Engineer: What surface does the binder cover on this glutaredoxin from Actinomycetes?

Analyst: A charged helix, the neighbouring strands and the N-terminal tail, along with the edge of another helix. All the structures and binding effects we discuss are computed predictions; none is measured.

Engineer: The target sequence is: MAGEADEVRVYWRPGCPFCYALRLGLRLRRLPLPLRETNIWEDASAAGRVREITGGDETVPTVVVGSTTMVNPRPGAVVAAARSAC

The starting antibody Fv, numbered sequentially along each chain, is: VH: EVQLLESGGGVVQPGGSLRLSCAASGFTFEYSVMNWVRQAPGRGLEWVSAIYGEDDRTYYADSVKGRFTISRDNSKNTLYLQMNSLRAEDTAVYYCAKIKYFRQGYIYTPRIAYWGQGTLVTVSS VL: DIVMTQSPLSLPVTPGEPASISCRSSQSVLDAFGLNYLDWYLQKPGQSPQLLIYLASNLLSGVPDRFSGSGSGTDFTLKISRVEAEDVGVYYCMQDRHGILTFGQGTRLEIK

Predicted complex (target, then binder):
Amino acid sequence: MAGEADEVRVYWRPGCPFCYALRLGLRLRRLPLPLRETNIWEDASAAGRVREITGGDETVPTVVVGSTTMVNPRPGAVVAAARSAC
Amino acid sequence: EVQLLESGGGVVQPGGSLRLSCAASGFTFEYSVMNWVRQAPGRGLEWVSAIYGEDDRTYYADSVKGRFTISRDNSKNTLYLQMNSLRAEDTAVYYCAKIKYFRQGYIYTPRIAYWGQGTLVTVSS
Amino acid sequence: DIVMTQSPLSLPVTPGEPASISCRSSQSVLDAFGLNYLDWYLQKPGQSPQLLIYLASNLLSGVPDRFSGSGSGTDFTLKISRVEAEDVGVYYCMQDRHGILTFGQGTRLEIK
């Protein structure tokens, strides 16, 4: 199945204004996939995945939809990725 | 420094089983996307299977689906390929392979960038 | 599955001369963001494959700039401006547009 997605995963952390903006923007949209939000400060495995993606730091918001990974995207890009992965 | 070392290859009869191992070091193993890719003698490359980090989702080529199982043990930094119901066409060098993320603007794409030395599996009667 | 077709399959080259390898996919590997999910690998004699070019045209760090990649959608080309002895081996294109990975048959580059 690689390439097909069953969720929109948003990695975020407390105190991140871009994270709050993106999460609000996505909740105001009709995503074609379930939205799953993961606080990386409460999940060491998720923080590790973000470090693997970004080459060593924990830059958030980071969004994964199937095989597409985006760092600090606008909500429209996330919706487009979700529609392409269906 | 990323290092990948495959082992467990050998000669086996059709219908038999083998388990391949890939010892990994130089990166955070449990978060990485890992792959098996094989190469039959004198032939080209064929992707076999992948396991994704964090949630360990697994994917298989149609040619091995139902017969092969990819797994890993994060406490040992080891990737596995359990191969059952082996056939002559499964004869190949099996490579363990790791992705690296490459950035294009705000999009990061995983590309296979690191390969082990391979382990030979021969399925012969 | 997307079928990847390479030509030529055998490419004898005089040292110092250019080389060109074609890769065609049965379906487009271009995504909605303008990325072509097409990579090039080199397998030198007795070695494991190594990544040379990712996403059609991006050279991996450490790859000599005599290598280049171009193309989009279904038609891709790898070029070597001046072939050196260290360039011998088998070149593979690979696509992963929809997550199922498929390789071309390989192009064996050799010095004549």
């Amino acid at each position: 199945m690689a390439g097909e997605a069953d969720e929109v995963r948003v990695y975020w952390r407390p105190g991140c204004p871009f994270c709050y903006a993106l999460r609000l923007g996505l909740r105001l949209r009709r995503l074609p996939l379930p939205l799953r939000e993961t606080n990386i400060w409460e999940d060491a495995s998720a923080a590790g995945r973000v470090r693997e993606i970004t080459g060593g730091d924990e830059t958030v918001p980071t969004v994964v939809v199937g095989s597409t990974t985006m760092v600090n995207p606008r909500p429209g890009a996330v919706v487009a990725a979700a529609r392409s992965a269906c | 420094e990323v290092q990948l070392l495959e082992s467990g290859g050998g000669v086996v009869q059709p219908g038999g089983s083998l388990r391949l191992s890939c010892a990994a070091s130089g990166f955070t193993f449990e978060y990485s996307v890992m792959n098996w890719v094989r190469q039959a003698p004198g032939r080209g490359l064929e992707w076999v299977s992948a396991i994704y980090g964090e949630d360990d989702r697994t994917y298989y080529a149609d040619s091995v689906k139902g017969r092969f199982t990819i797994s890993r043990d994060n406490s040992k930094n080891t990737l596995y390929l359990q191969m059952n119901s082996l056939r002559a066409e499964d004869t190949a060098v099996y490579y363990c392979a790791k992705i690296k993320y490459f950035r294009q603007g705000y999009i990061y794409t995983p590309r296979i960038a690191y390969w082990g030395q391979g382990t030979l599996v021969t399925v012969s009667s | 599955d997307i079928v990847m077709t390479q030509s030529p399959l055998s490419l004898p080259v005089t040292p110092g001369e250019p080389a060109s390898i074609s890769c065609r996919s049965s379906q487009s590997v271009l995504d909605a963001f303008g990325l072509n999910y097409l990579d090039w690998y080199l397998q030198k004699p007795g070695q494991s494959p190594q990544l040379l070019i990712y996403l059609a045209s991006n050279l991996l760090s450490g790859v000599p700039d005599r290598f280049s990649g171009s193309g989009s959608g279904t038609d891709f080309t790898l070029k070597i401006s001046r072939v050196e002895a260290e360039d011998v081996g088998v070149y593979y294109c690979m696509q992963d547009r929809h997550g199922i990975l498929t390789f071309g048959q390989g192009t064996r580059l050799e010095i004549k």

The first step combines heavy-chain Glu54Val and light-chain Phe33Ile. How does it fare?

Analyst: Predicted affinity is lower, so the start remains the incumbent. In CDR-H2, Glu54 forms salt bridges with target Arg9 and Arg49 and a hydrogen bond to Tyr11; valine merely rests against Arg49. In CDR-L1, position 33 shifts from target Ala81 to Ala80. Losing the charge pairing plausibly hurts, but the substitutions cannot be separated.

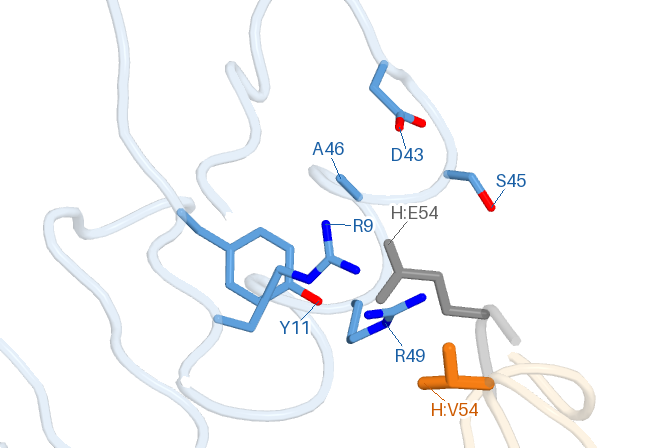
Heavy-chain Glu54Val near target Arg9, Tyr11 and Arg49, with the old side chain gray, the new one orange and target residues blue. Throughout, dashed lines are the polar contacts of just the one model drawn; the discussion ignores those that don't recur across predictions.

Engineer: What about heavy-chain Gly53Pro with Tyr106Phe?

Analyst: The pair is superior by the score and becomes the incumbent. Pro53 brushes target Arg49, where glycine has no steady contact, and may stiffen CDR-H2. In CDR-H3, Phe106 keeps tyrosine's contacts with target Met70 and Ala77 and its backbone hydrogen bond to Val71, while adding Pro73. Either substitution could be responsible. Heavy-chain Glu54 also loses its bridge to target Arg9.

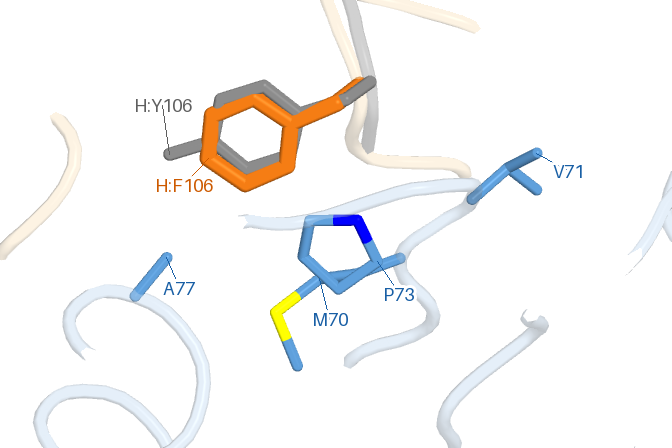
Heavy-chain Tyr106Phe beside target Met70, Val71, Pro73 and Ala77.

Engineer: And heavy-chain Tyr31Val, in CDR-H1?

Analyst: Predicted affinity is higher, and valine carries forward. It gives up target Ser45 but still lies against Gly48, Arg49 and Glu52, and its backbone now hydrogen-bonds to Arg49. A smaller side chain may let the loop settle closer to the helix.

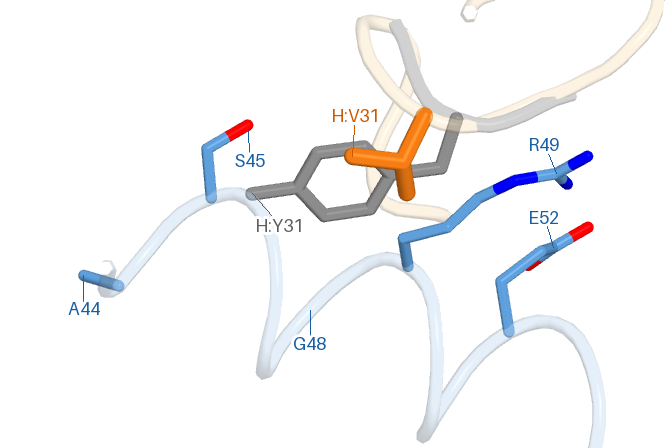
Heavy-chain Tyr31Val with target Ser45, Gly48, Arg49 and Glu52.

Engineer: Suppose we combine heavy-chain Arg57His and Tyr101Asn?

Analyst: That is far inferior to the incumbent by the score. In CDR-H3, Tyr101 hydrogen-bonds to target Arg49 and lies across Glu52 and Ile53. Asparagine keeps Ile53 and bonds to Glu52 instead, offering less surface. In CDR-H2, histidine trades arginine's faint contact with target Asp6 for one with Glu7. I suspect the missing tyrosine, though this step cannot isolate it.

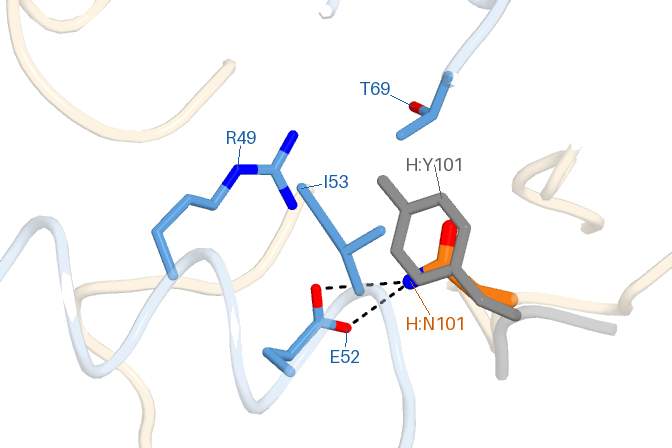
Heavy-chain Tyr101Asn near target Arg49, Glu52 and Ile53.

Engineer: How does heavy-chain Tyr108Trp compare?

Analyst: Predicted affinity is essentially unchanged, so tyrosine stays. Both CDR-H3 aromatics cover target Ile53, Thr54, Thr69 and Val71 and make a backbone hydrogen bond with Thr69. The larger ring apparently fits without finding anything more to grip.

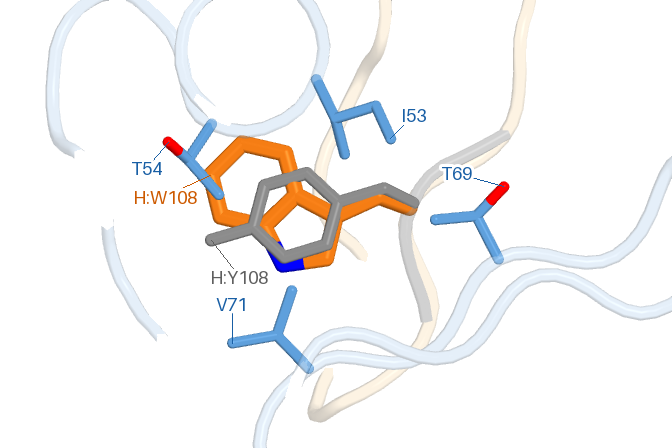
Heavy-chain Tyr108Trp against target Ile53, Thr54, Thr69 and Val71.

Engineer: What happens with heavy-chain Glu54Asp and light-chain Phe33Gln?

Analyst: Predicted affinity is much lower, and both are dropped. Aspartate keeps the charge but, being shorter, only grazes target Tyr11 and Arg49, losing the Arg49 salt bridge. Glutamine scarcely reaches target Ala77, whereas phenylalanine covers Ala77 and Ala81. Lost reach and lost hydrophobic contact could both contribute.

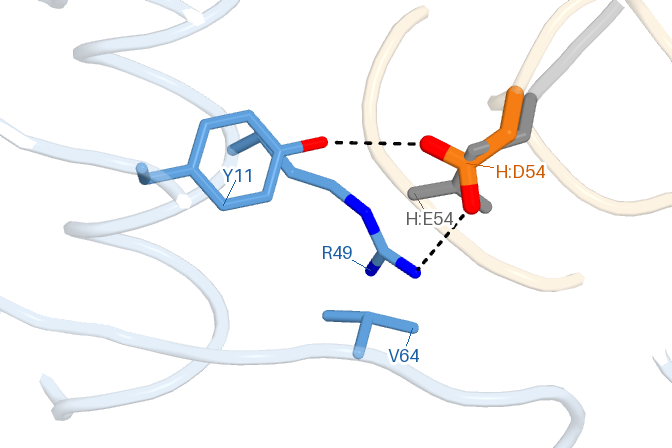
Heavy-chain Glu54Asp near target Tyr11, Arg49 and Val64.

Engineer: And heavy-chain Tyr101Phe?

Analyst: It is inferior by the score, so the incumbent stands. The ring still meets target Glu52 and Ile53, but the hydrogen bond to Arg49 disappears. Since only the hydroxyl is removed, that bond probably matters.

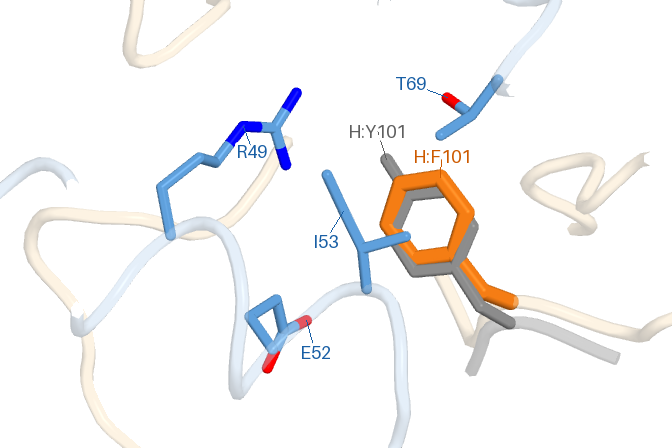
Heavy-chain Tyr101Phe beside target Arg49, Glu52 and Ile53.

Engineer: What does heavy-chain Phe106Val do?

Analyst: Predicted affinity is lower, and phenylalanine stays. Valine preserves the backbone bond to target Val71 but loses Met70, Pro73 and Ala77. Heavy-chain Ile107 picks up Met70, apparently without replacing what the ring offers this nonpolar patch.

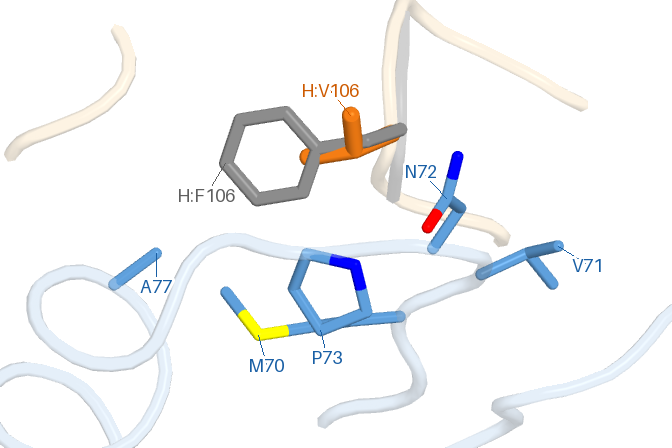
Heavy-chain Phe106Val with target Met70, Val71, Pro73 and Ala77.

Engineer: How about light-chain Ile100Leu, in CDR-L3?

Analyst: It is about level with the incumbent by the score and is not adopted. Isoleucine touches target Ala2, while leucine skims Met1. This tail may be too flexible to distinguish such similar side chains.

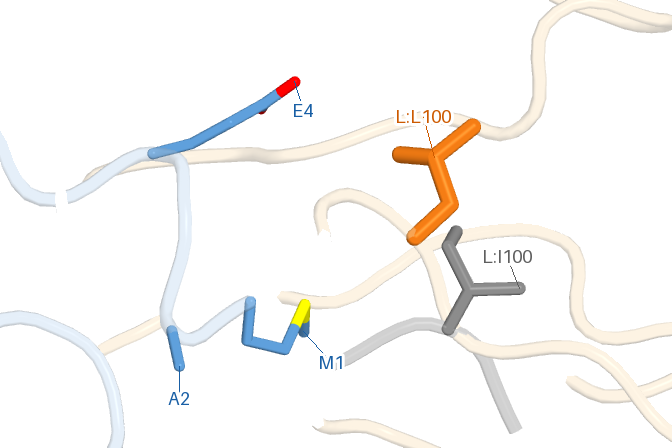
Light-chain Ile100Leu near target Met1, Ala2 and Glu4.

Engineer: What comes of heavy-chain Phe106Pro?

Analyst: Predicted affinity is far lower, so the incumbent holds. As with valine, a backbone bond to target Val71 survives while the contacts with Met70, Pro73 and Ala77 vanish. Proline also restricts the backbone, which might explain the larger penalty.

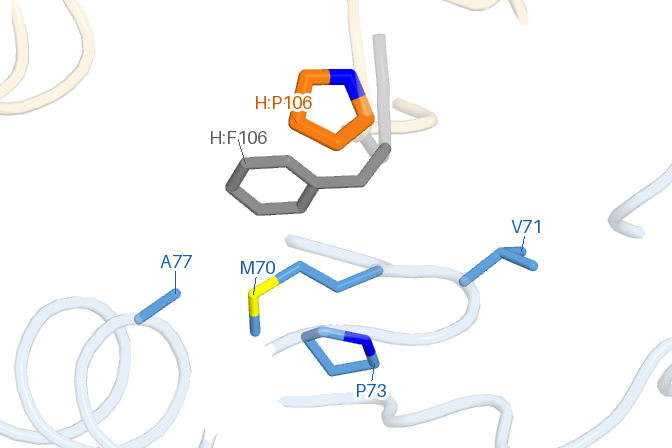
Heavy-chain Phe106Pro beside target Met70, Val71, Pro73 and Ala77.

Engineer: And heavy-chain Tyr101Leu?

Analyst: By the score it is greatly inferior, and we keep tyrosine. Leucine retains only target Ile53, losing Glu52 and the Arg49 hydrogen bond. Heavy-chain Val31 loses its backbone bond to Arg49 too. Taken with the phenylalanine and asparagine variants, this suggests that both ring and hydroxyl count.

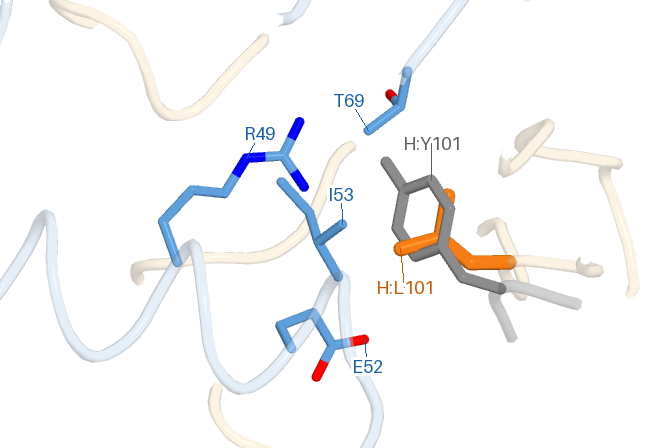
Heavy-chain Tyr101Leu near target Arg49, Glu52 and Ile53.

Engineer: How does heavy-chain Asp55Asn fare, in CDR-H2?

Analyst: Predicted affinity is much higher, making this the incumbent. Aspartate has no steady target contact, whereas asparagine hydrogen-bonds to target Glu7 and Arg9. An amide can both donate and accept, which likely suits these oppositely charged partners and removes repulsion from Glu7. Heavy-chain Glu30, Glu54 and Tyr59 also gain contacts with target Ser45, Arg9 and Glu4, respectively, while light-chain Phe33 loses target Ala81.

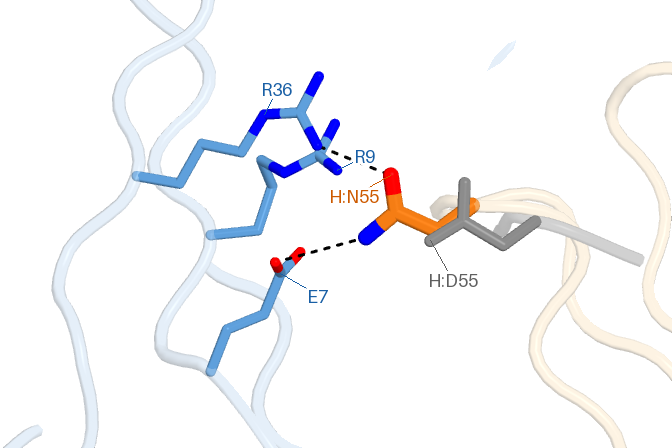
Heavy-chain Asp55Asn with target Glu7, Arg9 and Arg36.

Engineer: What about heavy-chain Ile99Ala, in CDR-H3?

Analyst: It is far inferior by the score and is discarded. Isoleucine only brushes target Glu52; with alanine, the antibody adopts a different pose, with this position marginally touching Asp6. So slight a contact does not explain the loss. Isoleucine may instead support the loop's shape.

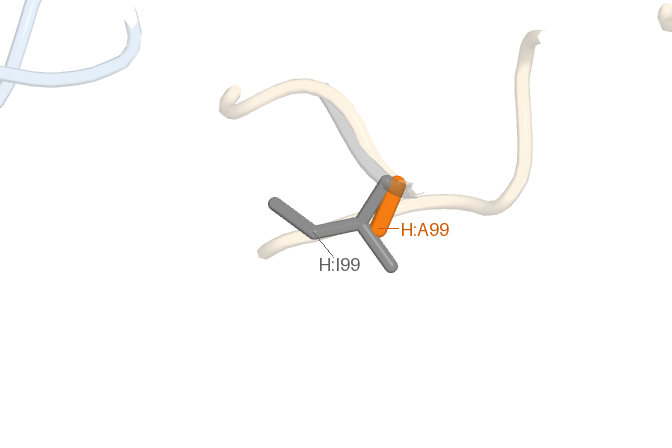
Heavy-chain Ile99Ala, with the old binder laid onto the new pose and no target residue close enough to draw.

Engineer: And heavy-chain Thr28Asp, in CDR-H1?

Analyst: Predicted affinity is about the same, so threonine remains. It has no steady target contact, and aspartate just skims target Gly48. The position seems too peripheral for this charge to matter.

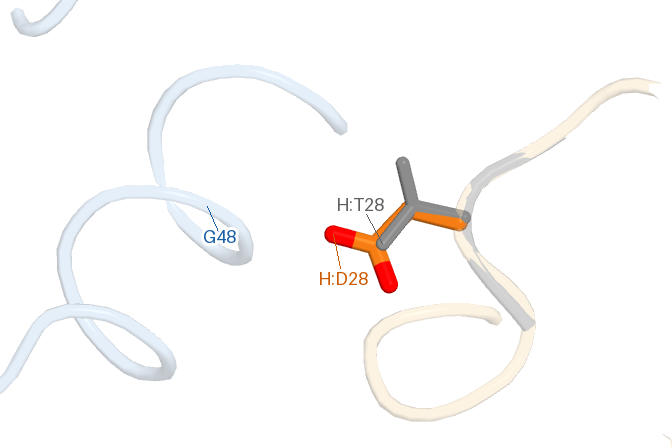
Heavy-chain Thr28Asp near target Gly48.

Engineer: What is the effect of heavy-chain Val33Asp, in the same loop?

Analyst: Predicted affinity is sharply lower, and valine stays. Aspartate turns a faint contact with target Arg49 into a salt bridge, so the contacts alone do not explain this. Perhaps stripping water from the carboxylate costs more than the bridge returns, especially with heavy-chain Glu54 already pairing with that arginine.

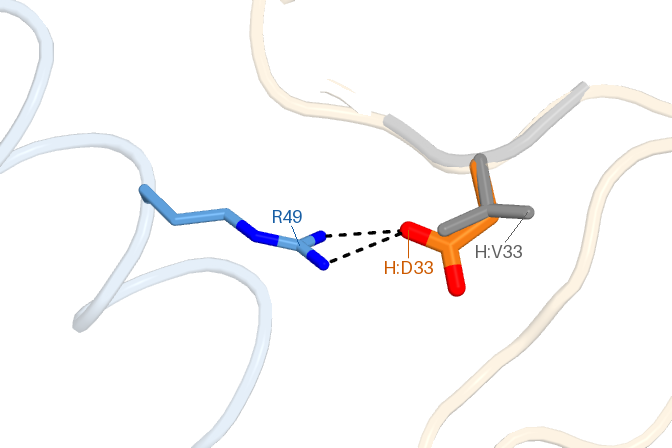
Heavy-chain Val33Asp beside target Arg49.

Engineer: Which design comes out best overall?

Analyst: The one carrying heavy-chain Tyr31Val, Gly53Pro, Asp55Asn and Tyr106Phe. Its predicted affinity is far higher than the start's, and its interface is modelled with confidence.

Its sequence is: VH: EVQLLESGGGVVQPGGSLRLSCAASGFTFEVSVMNWVRQAPGRGLEWVSAIYPENDRTYYADSVKGRFTISRDNSKNTLYLQMNSLRAEDTAVYYCAKIKYFRQGFIYTPRIAYWGQGTLVTVSS VL: DIVMTQSPLSLPVTPGEPASISCRSSQSVLDAFGLNYLDWYLQKPGQSPQLLIYLASNLLSGVPDRFSGSGSGTDFTLKISRVEAEDVGVYYCMQDRHGILTFGQGTRLEIK

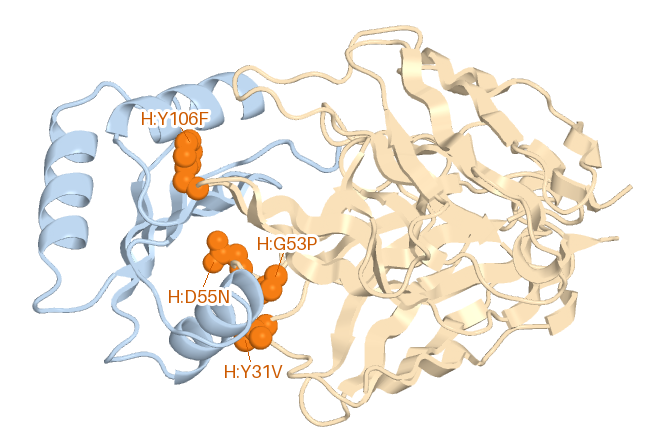
The whole final complex, with the target pale blue, the binder pale orange and side chains that differ from the start as orange spheres.

Engineer: So what does this target want from a binder?

Analyst: Along the helix bearing target Arg49 and Glu52, the predictions favor a compact valine at heavy-chain 31 and tyrosine's ring and hydroxyl at 101. Heavy-chain Glu54 and Lys98 supply the respective salt bridges, although Glu54 is only varied alongside another substitution and Lys98 is untested. Facing target Glu7 and Arg9, they favor a neutral amide at heavy-chain 55.

The surface around target Thr69, Met70 and Val71 suits aromatics with backbone pairing: phenylalanine at heavy-chain 106, and tyrosine or tryptophan at 108. Heavy-chain Pro53 and light-chain Phe33 belong to the best design, but their individual worth is unresolved.

The predictions argue against removing the rings at heavy-chain 101 and 106, trimming heavy-chain Ile99 to alanine, or placing aspartate at heavy-chain 33, even though it gains a salt bridge.